# A nanobody against an 8-oxo-dGTP diphosphatase

The target was an 8-oxo-dGTP diphosphatase from Alphaproteobacteria, possibly a single domain of it.

Target sequence: MTDRRIVYVSAGVLMQPDRTLLVARRPAGKAMAGLWELPGGKIEVGETPEEALVRELREEIAVTVHPAKASPLTFASHAYDNFHLVMPVFLVRDWDGEPTPREGQELKFVAPGDLHDLDAPEADLPLFDFIRDFDKAGGFA

Starting nanobody: DVQLQESGGGLVQAGGSLRLSCAASGSTFKDYTVGWWRQAPGKEREFVARISARGREKLADSVKGRFTISIDSAENTLALQMNRLKPEDTAVYYCFAGNIFEYWGQGTQVTVSS

Here is the predicted structure of the unmutated complex.
């Protein structure tokens, strides 16, 4: 029991009215360069998951979101050998500012049905499946 | 903590083959994105090959058709088979494994002589 710690990461589905969502491609020079992911990052001590997401969005893509506008959508839970990842995921439909890469990443909006064409980290794949299926069922309407 | 150790580097004549291996300790490669990067003297580190979560392999254009990447789950090792080596393949080759943390090996030298 004491050998496995939980690591918390917040992520956001920033969705436009046409139901495309923002994805970010890791910049060159990183181990996982070229992989696509949802914007977000680790939850720091003393932050709510919403506050962590809001901070990461400002830092990474220069977008301002009020925490109350980050609606719980789903979460990912993934067991690694030496830690467990828990990733709360929020739906965001309203933000200030134009998404602008602040960390050398590539940004684009993609349809949920196109997520499976992207190379992505292991932990994100079940999340992409959920997003595609949720959209097919009319969940984002 | 996860540690990665490369092996299999060395000196080889152009047209020859080498097989690099990367062993992980402290964790398995399960659910990691894993792969190889290389760095020639005086140049930036460049991507060589990776295997992503659903087994999607990607190789740099410069090595397609010559290099093969694979995982041996029983031995918990990542391999890079390098065939038809060229002098421009000379570099230090680094193993990497990533999830929300990124892990790198110390590198193994590959030298291809004409």
């Amino acid at each position: 029991m004491t050998d496995r710690r939980i690591v918390y990461v917040s992520a956001g589905v920033l969705m436009q009215p046409d139901r495309t969502l923002l994805v970010a491609r890791r910049p060159a020079g990183k181990a996982m360069a070229g992989l696509w992911e949802l914007p977000g990052g680790k939850i720091e001590v003393g932050e709510t998951p919403e506050e962590a997401l809001v901070r990461e969005l400002r830092e990474e893509i220069a977008v301002t979101v009020h925490p109350a506008k980050a609606s719980p959508l789903t979460f990912a839970s993934h067991a690694y050998d030496n830690f467990h990842l828990v990733m709360p995921v929020f739906l965001v439909r309203d933000w200030d500012g134009e998404p602008t890469p602040r960390e050398g990443q590539e940004l684009k909006f993609v349809a949920p049905g196109d997520l499976h064409d992207l190379d992505a980290p292991e932990a994100d794949l079940p999340l992409f499946d959920f997003i595609r299926d949720f959209d097919k069922a009319g969940g984002f309407a | 903590d996860v540690q990665l150790q490369e092996s299999g580097g060395g000196l080889v004549q152009a047209g020859g083959s080498l097989r690099l291996s990367c062993a992980a300790s402290g964790s398995t490669f399960k659910d990691y994105t894993v792969g190889w990067w290389r760095q020639a003297p005086g140049k930036e580190r460049e991507f060589v090959a990776r295997i992503s979560a659903r087994g999607r392999e990607k190789l740099a254009d410069s090595v397609k058709g010559r290099f093969t990447i694979s995982i041996d789950s029983a031995e918990n090792t990542l391999a890079l088979q390098m065939n038809r080596l060229k002098p421009e393949d000379t570099a230090v080759y680094y193993c990497f494994a990533g999830n929300i943390f990124e892990y790198w090996g110390q590198g193994t030298q590959v030298t291809v002589s004409s």

Residues are numbered sequentially along each chain, with no antibody numbering scheme. The structures and effects on binding that follow are presumably sensible estimates, but all were computed and none measured.

The site combined a hydrophobic patch around the target's V7 and F83, its loop around Y80 and D81, another loop around A31, and an acid-rich stretch including D119 and E122. The binder's CDR3 covered the patch, CDR1 met D81, and CDR2 faced the acidic stretch. CDR3 and framework residues shared the A31 loop.

## CDR1, CDR3 and the hydrophobic patch

The first trial, D31->W in CDR1, came out behind the starting design in the prediction. The aspartate had rested against the target's E122, an awkward pairing of negative charges. Tryptophan removed that pairing but added bulk, and the complex could not be modelled reliably, so the cause remained uncertain.

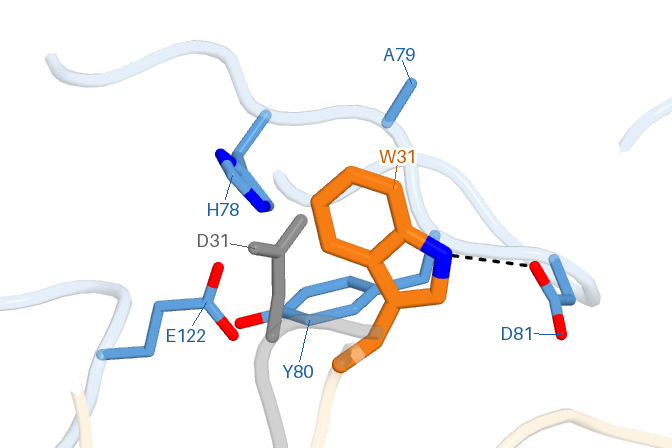
D31->W near the target's H78, Y80 and E122, with the old side chain in gray, the new one in orange and target residues in blue. Only one of the repeated predictions is pictured each time, with dashes for its possible hydrogen bonds; the text goes by what most predictions agree on, which may be fewer bonds.

In trial 2, I100->V in CDR3 was predicted to be beneficial, and the variant became the current lead. Isoleucine had touched the target's V7 and F83. Valine, one carbon shorter, kept F83 and traded V7 for V9, K42 and L85. CDR2 also gained hydrogen bonds with the target's E122 and L118, suggesting that the smaller side chain let the whole binder settle differently.

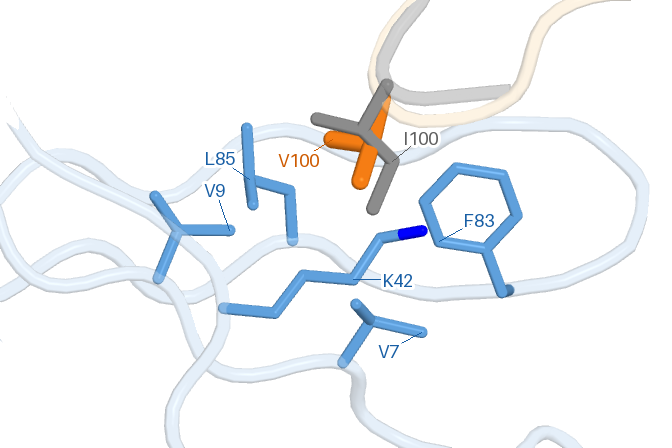
I100->V among the target's V7, V9, K42, F83 and L85.

Trial 3 combined D31->W with S52->F in CDR2 and came out behind the current lead in the prediction. Tryptophan spread across the target's H78, Y80, E122, A123 and P126 but gave up the aspartate's hydrogen bond to H78. Phenylalanine lay against the target's L35 and D119, without serine's hydrogen bond to the latter. The binder's T28 also lost its bonds to the target's D81. Despite new bonds elsewhere, the added aromatic surface apparently did not repay these losses.

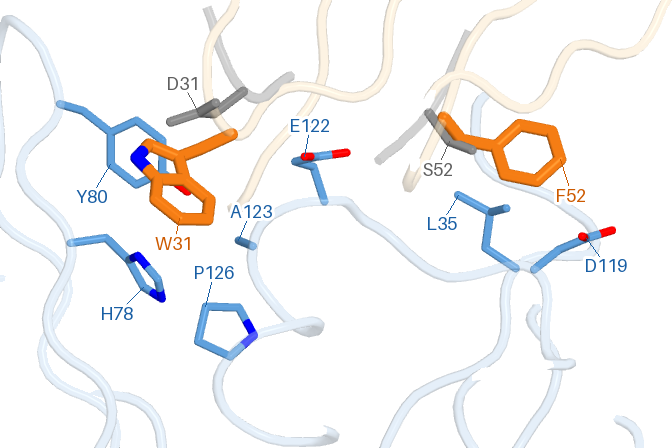
D31->W and S52->F with the target's L35, H78, Y80, D119 and E122.

K58->F in CDR2 and F96->Y in CDR3, paired in trial 4, were predicted to be deleterious. K58 had made no consistent contact, while F96 had leaned on the target's A31 and M32. A hydroxyl might suit that nonpolar spot poorly, but the variant's placement was uncertain and either swap could have been responsible.

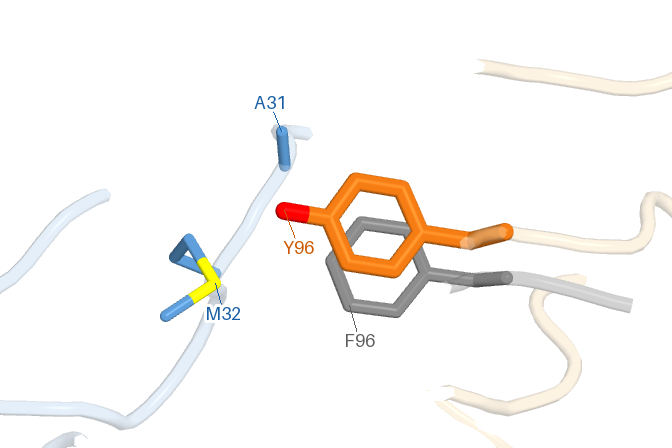
F96->Y beside the target's A31 and M32.

Trial 5 made Y32->R in CDR1 and F96->L, and fell far behind in the prediction. Y32 had only grazed the target's Y80 and N82, and F96 had covered its A31 and M32. Both aromatic rings were removed at once, and no dependable binding geometry emerged to show which mattered.

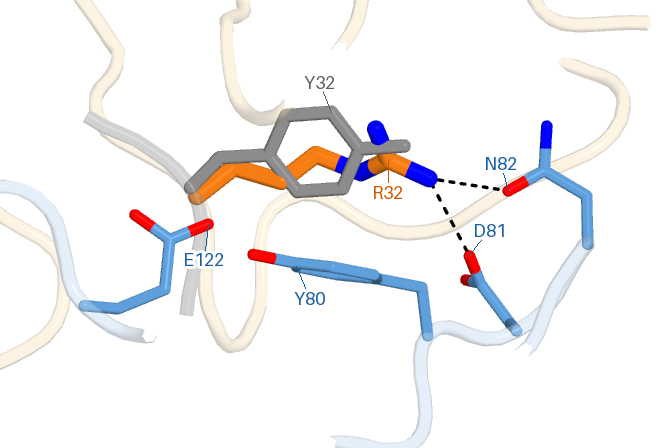
Y32->R near the target's Y80, D81, N82 and E122.

## CDR2, the acidic stretch and the A31 loop

In trial 6, A53->G in CDR2 and N99->S in CDR3 came out ahead in the prediction, and both were carried forward. Alanine had touched the target's E122 and L125, whereas glycine formed a backbone-to-backbone hydrogen bond with A120. Serine kept asparagine's contact with the target's Y80 and let go of F83. The binder's R56 gained a bond to the target's D117 backbone. Smaller residues may have allowed a closer fit, though neither swap was tested alone.

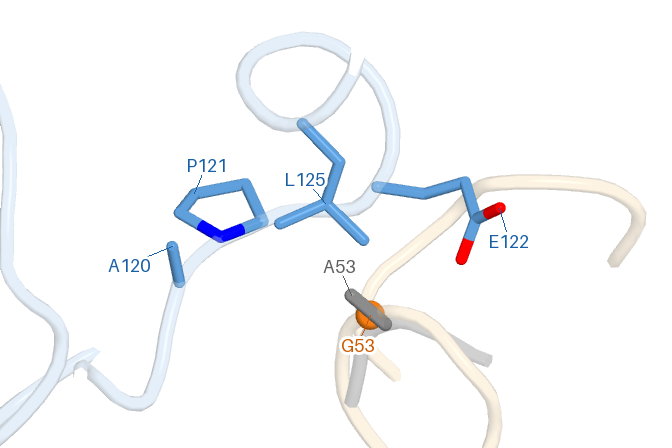
A53->G beside the target's A120, P121, E122 and L125.

Trial 7, E102->G in CDR3, was predicted to be strongly deleterious. The glutamate had merely brushed the target's R26, A31 and M32, so its contacts did not explain so large a drop. The variant could not be placed with confidence; perhaps glycine left the loop too flexible.

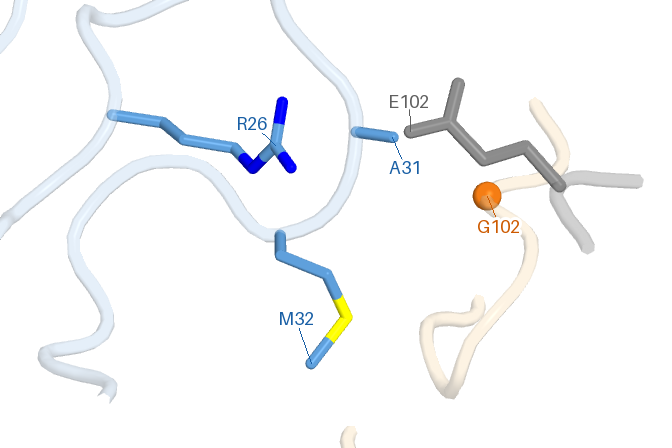
E102->G near the target's R26, A31 and M32.

The CDR2 pair G53->N and R56->E came out far behind in the prediction for trial 8, with no trustworthy model of the complex. G53 had bonded to the target's A120, while R56 had bonded to the backbone of its D117 and L118 and rested on D119. Glutamate cannot donate those bonds and would bring negative charge to an acidic surface. Asparagine may also have crowded the backbone contact.

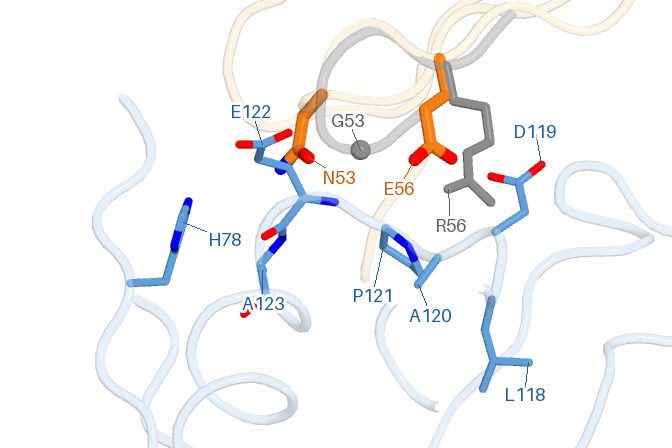
G53->N and R56->E laid onto the earlier design's pose, near the target's L118, D119, A120 and E122.

For trial 9, K30->R in CDR1 and G53->Q were predicted to be highly deleterious, and the binding position was again uncertain. The binder's K30 had scarcely reached the target's Y80, and arginine preserved its charge. That made glutamine, at the close approach to the target's A120, the likelier cause, though an unproven one.

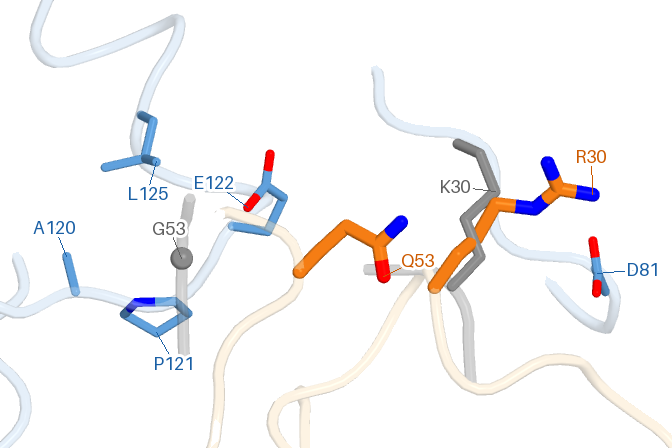
G53->Q and K30->R laid onto the earlier design's pose, near the target's D81, A120, E122 and L125.

Trial 10, R54->G in CDR2, came out ahead in the prediction and became the current lead. It sacrificed a salt bridge with the target's D129 and contact with L125, but kept the backbone hydrogen bond to E122. The binder's E102 regained contact with the target's A31. Exposed salt bridges often contribute little, and glycine may have eased the turn of the loop.

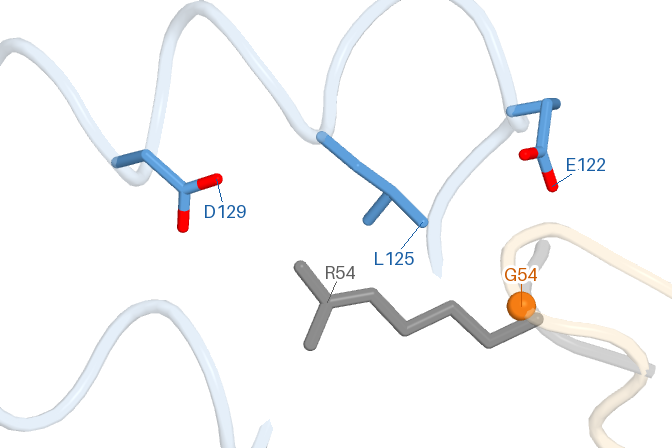
R54->G with the target's E122, L125 and D129.

With G53->L and G98->K, trial 11 landed far behind in the prediction. G53 had bonded to the target's A120, and G98, in CDR3, had lightly touched its M32. Both swaps put long side chains where there had been none, so crowding was plausible, but the modelled arrangement was too uncertain to confirm it.

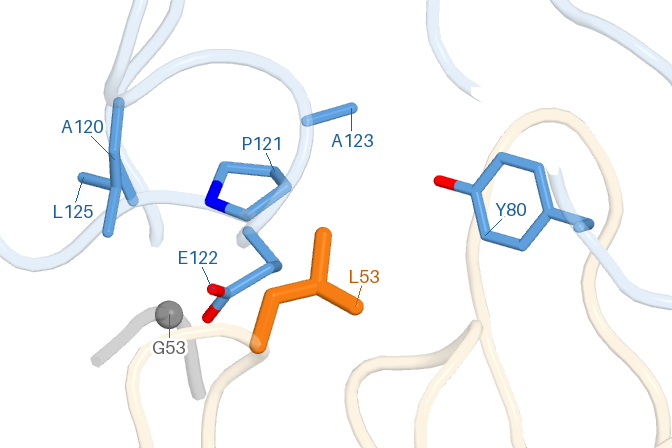
G53->L laid onto the earlier design's pose, near the target's A120, P121, E122 and L125.

## The rim at N82 and the contact with M32

Trial 12, Y103->F in CDR3, was predicted to be neutral and was not kept. Tyrosine had skimmed the target's N82, and phenylalanine made no lasting contact. The binder's Y32 lost its hydrogen bond to that same N82, while S27 gained one to the target's D81. The hydroxyl appeared dispensable.

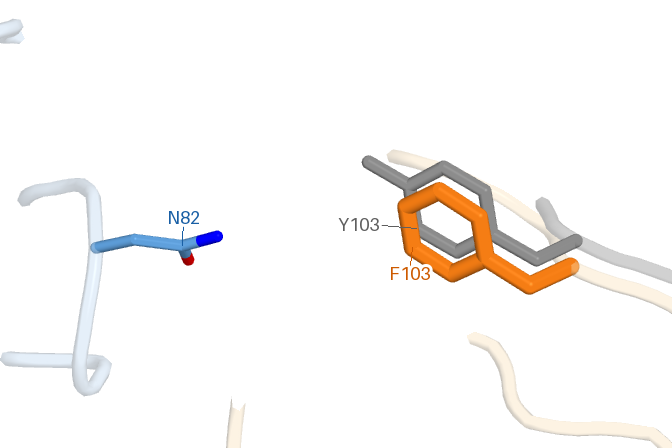
Y103->F near the target's N82.

G98->E, alone in trial 13, was predicted to be severely deleterious. Where glycine had hardly touched the target's M32, glutamate lay against it, bonded to its backbone and formed a salt bridge with the target's R26. These attractive contacts did not explain the outcome. The cost of fitting a long, charged group into a tight space may have outweighed them.

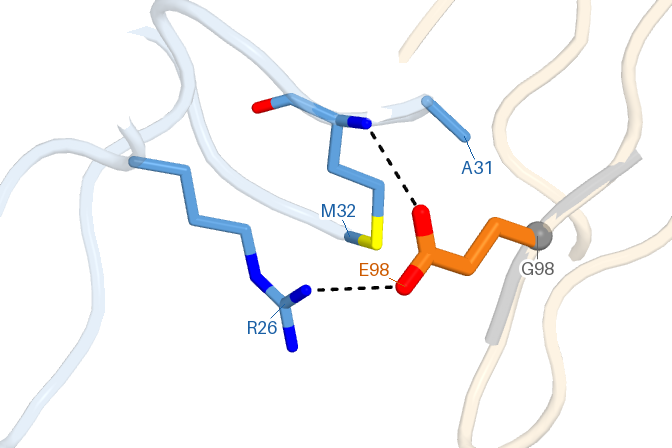
G98->E with the target's R26, A31 and M32.

Trial 14 joined S27->T in CDR1 with G53->S and came out behind in the prediction. Threonine preserved serine's contacts with the target's N82. S53 still bonded to the target's A120 backbone and now touched E122 and L125, while the binder's K58 came near the similarly charged target R25. Even a small side chain at 53 may have shifted the fit unfavorably, although the swaps were not separated.

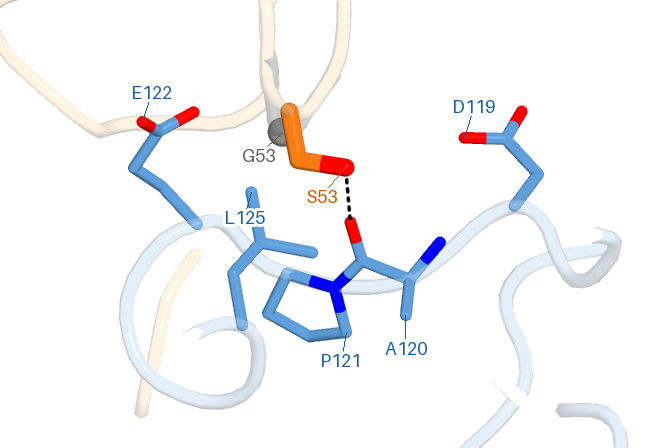
G53->S beside the target's D119, A120, E122 and L125.

In trial 15, Y32->Q finished about level with the current lead in the prediction and was set aside. Tyrosine had rested on the target's Y80 and bonded to N82; glutamine held neither contact. The binder's G26 picked up a backbone bond to the target's N82, suggesting that contacts along this rim were interchangeable.

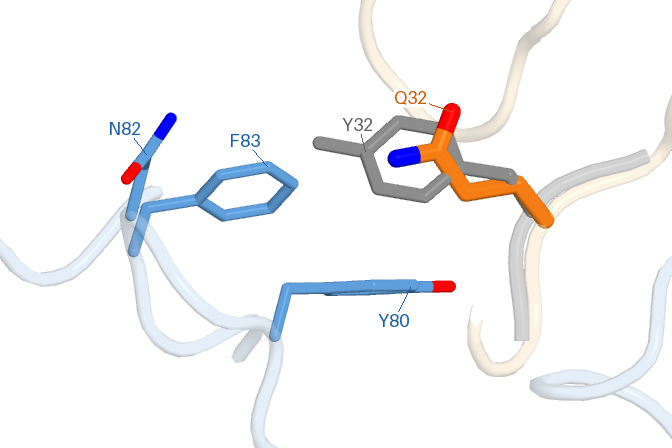
Y32->Q near the target's Y80, N82 and F83.

## The surface between Y80 and E122

D31->H and S99->Y, in trial 16, came out far behind in the prediction. Histidine kept the aspartate's contact with the target's Y80 but lost H78 and E122. At 99, tyrosine left the target's Y80, reached L85, P121 and A123, and bonded to D124. The binder's T28 lost a hydrogen bond to the target's D81. The large ring may have displaced neighboring loops, though histidine could have contributed.

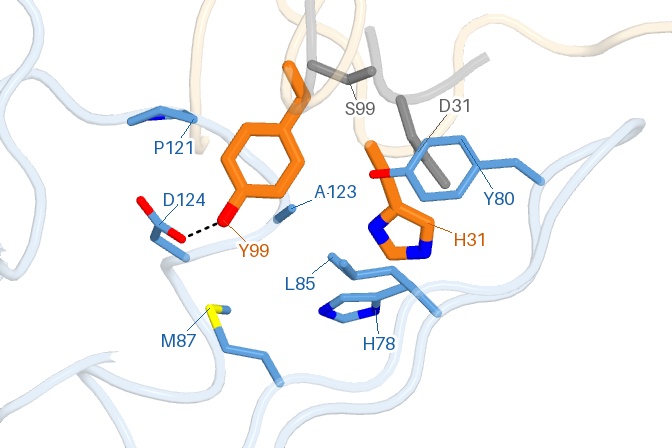
S99->Y and D31->H with the target's H78, Y80, L85, P121 and D124.

Trial 17 brought together D31->K and G98->A, which were predicted to be beneficial and entered the current lead. Lysine touched only the target's Y80, giving up the bond to H78 but ending the like-charge pairing with E122. Alanine turned a glancing contact with the target's M32 into a firmer one, and the binder's E102 gained a bond to the target's A31 backbone. Charge relief and a well-fitting methyl group were both plausible reasons.

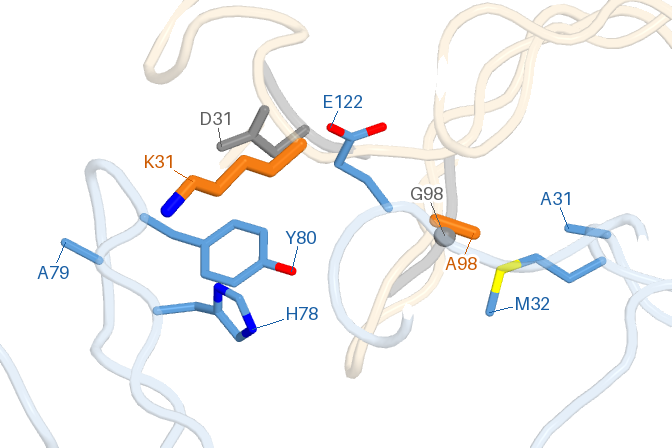
D31->K and G98->A with the target's A31, M32, H78, Y80 and E122.

In trial 18, K31->D and G53->A were predicted to be markedly deleterious. Aspartate recovered the bond to the target's H78, along with the unfavorable closeness to E122. Alanine kept the backbone bond to the target's A120, showing that it did not require glycine, and touched E122 and L125. The binder's S52 lost contact with the target's L35. The result supported K31 and G53 as a pair without dividing the credit.

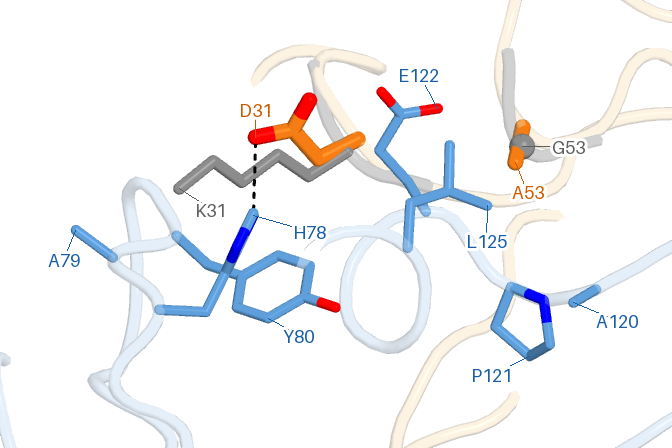
K31->D and G53->A with the target's H78, Y80, A120, E122 and L125.

## The whole interface

The best design came from trial 17 and carried D31->K, A53->G, R54->G, G98->A, N99->S and I100->V. It came out far ahead of the start in the prediction, with a confidently modelled interface.

Final nanobody: DVQLQESGGGLVQAGGSLRLSCAASGSTFKKYTVGWWRQAPGKEREFVARISGGGREKLADSVKGRFTISIDSAENTLALQMNRLKPEDTAVYYCFAASVFEYWGQGTQVTVSS

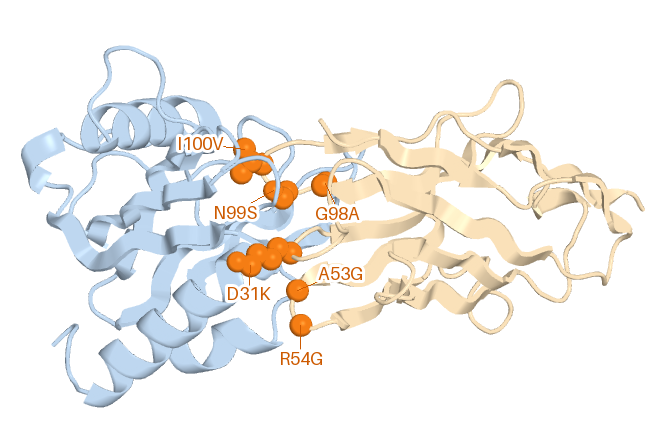
The final complex, with the target in pale blue, the binder in pale orange and side chains that differ from the start as orange spheres.

Against the target's acidic stretch, the predictions favored a compact CDR2, with glycines at 53 and 54 bonding through their backbones to A120 and E122. The binder's R50, S52 and R56 supplied positive charge and hydrogen-bond donors around the target's D119. In CDR1, S27 and T28 held the target's D81, and K31 lay against its Y80. Some of these residues were never varied, so their importance rests on modelled contacts alone.

In CDR3, the predictions favored valine at 100 beside F101 on the hydrophobic patch, and small residues at 98 and 99 against the target's M32 and Y80. They also favored keeping E102, which joined F96 and the framework's W104 at the target's A31. The binder's positions 32 and 103 tolerated Q and F, respectively.

The predictions argued against tryptophan at binder position 31, glutamate at 98 and glycine at 102. Less directly, from paired swaps, they discouraged any side chain at 53, a large ring at 52 or 99, and negative charge at 31 or 56. Overall, they favored small residues and close backbone contact over bulkier side chains that touched more of the target.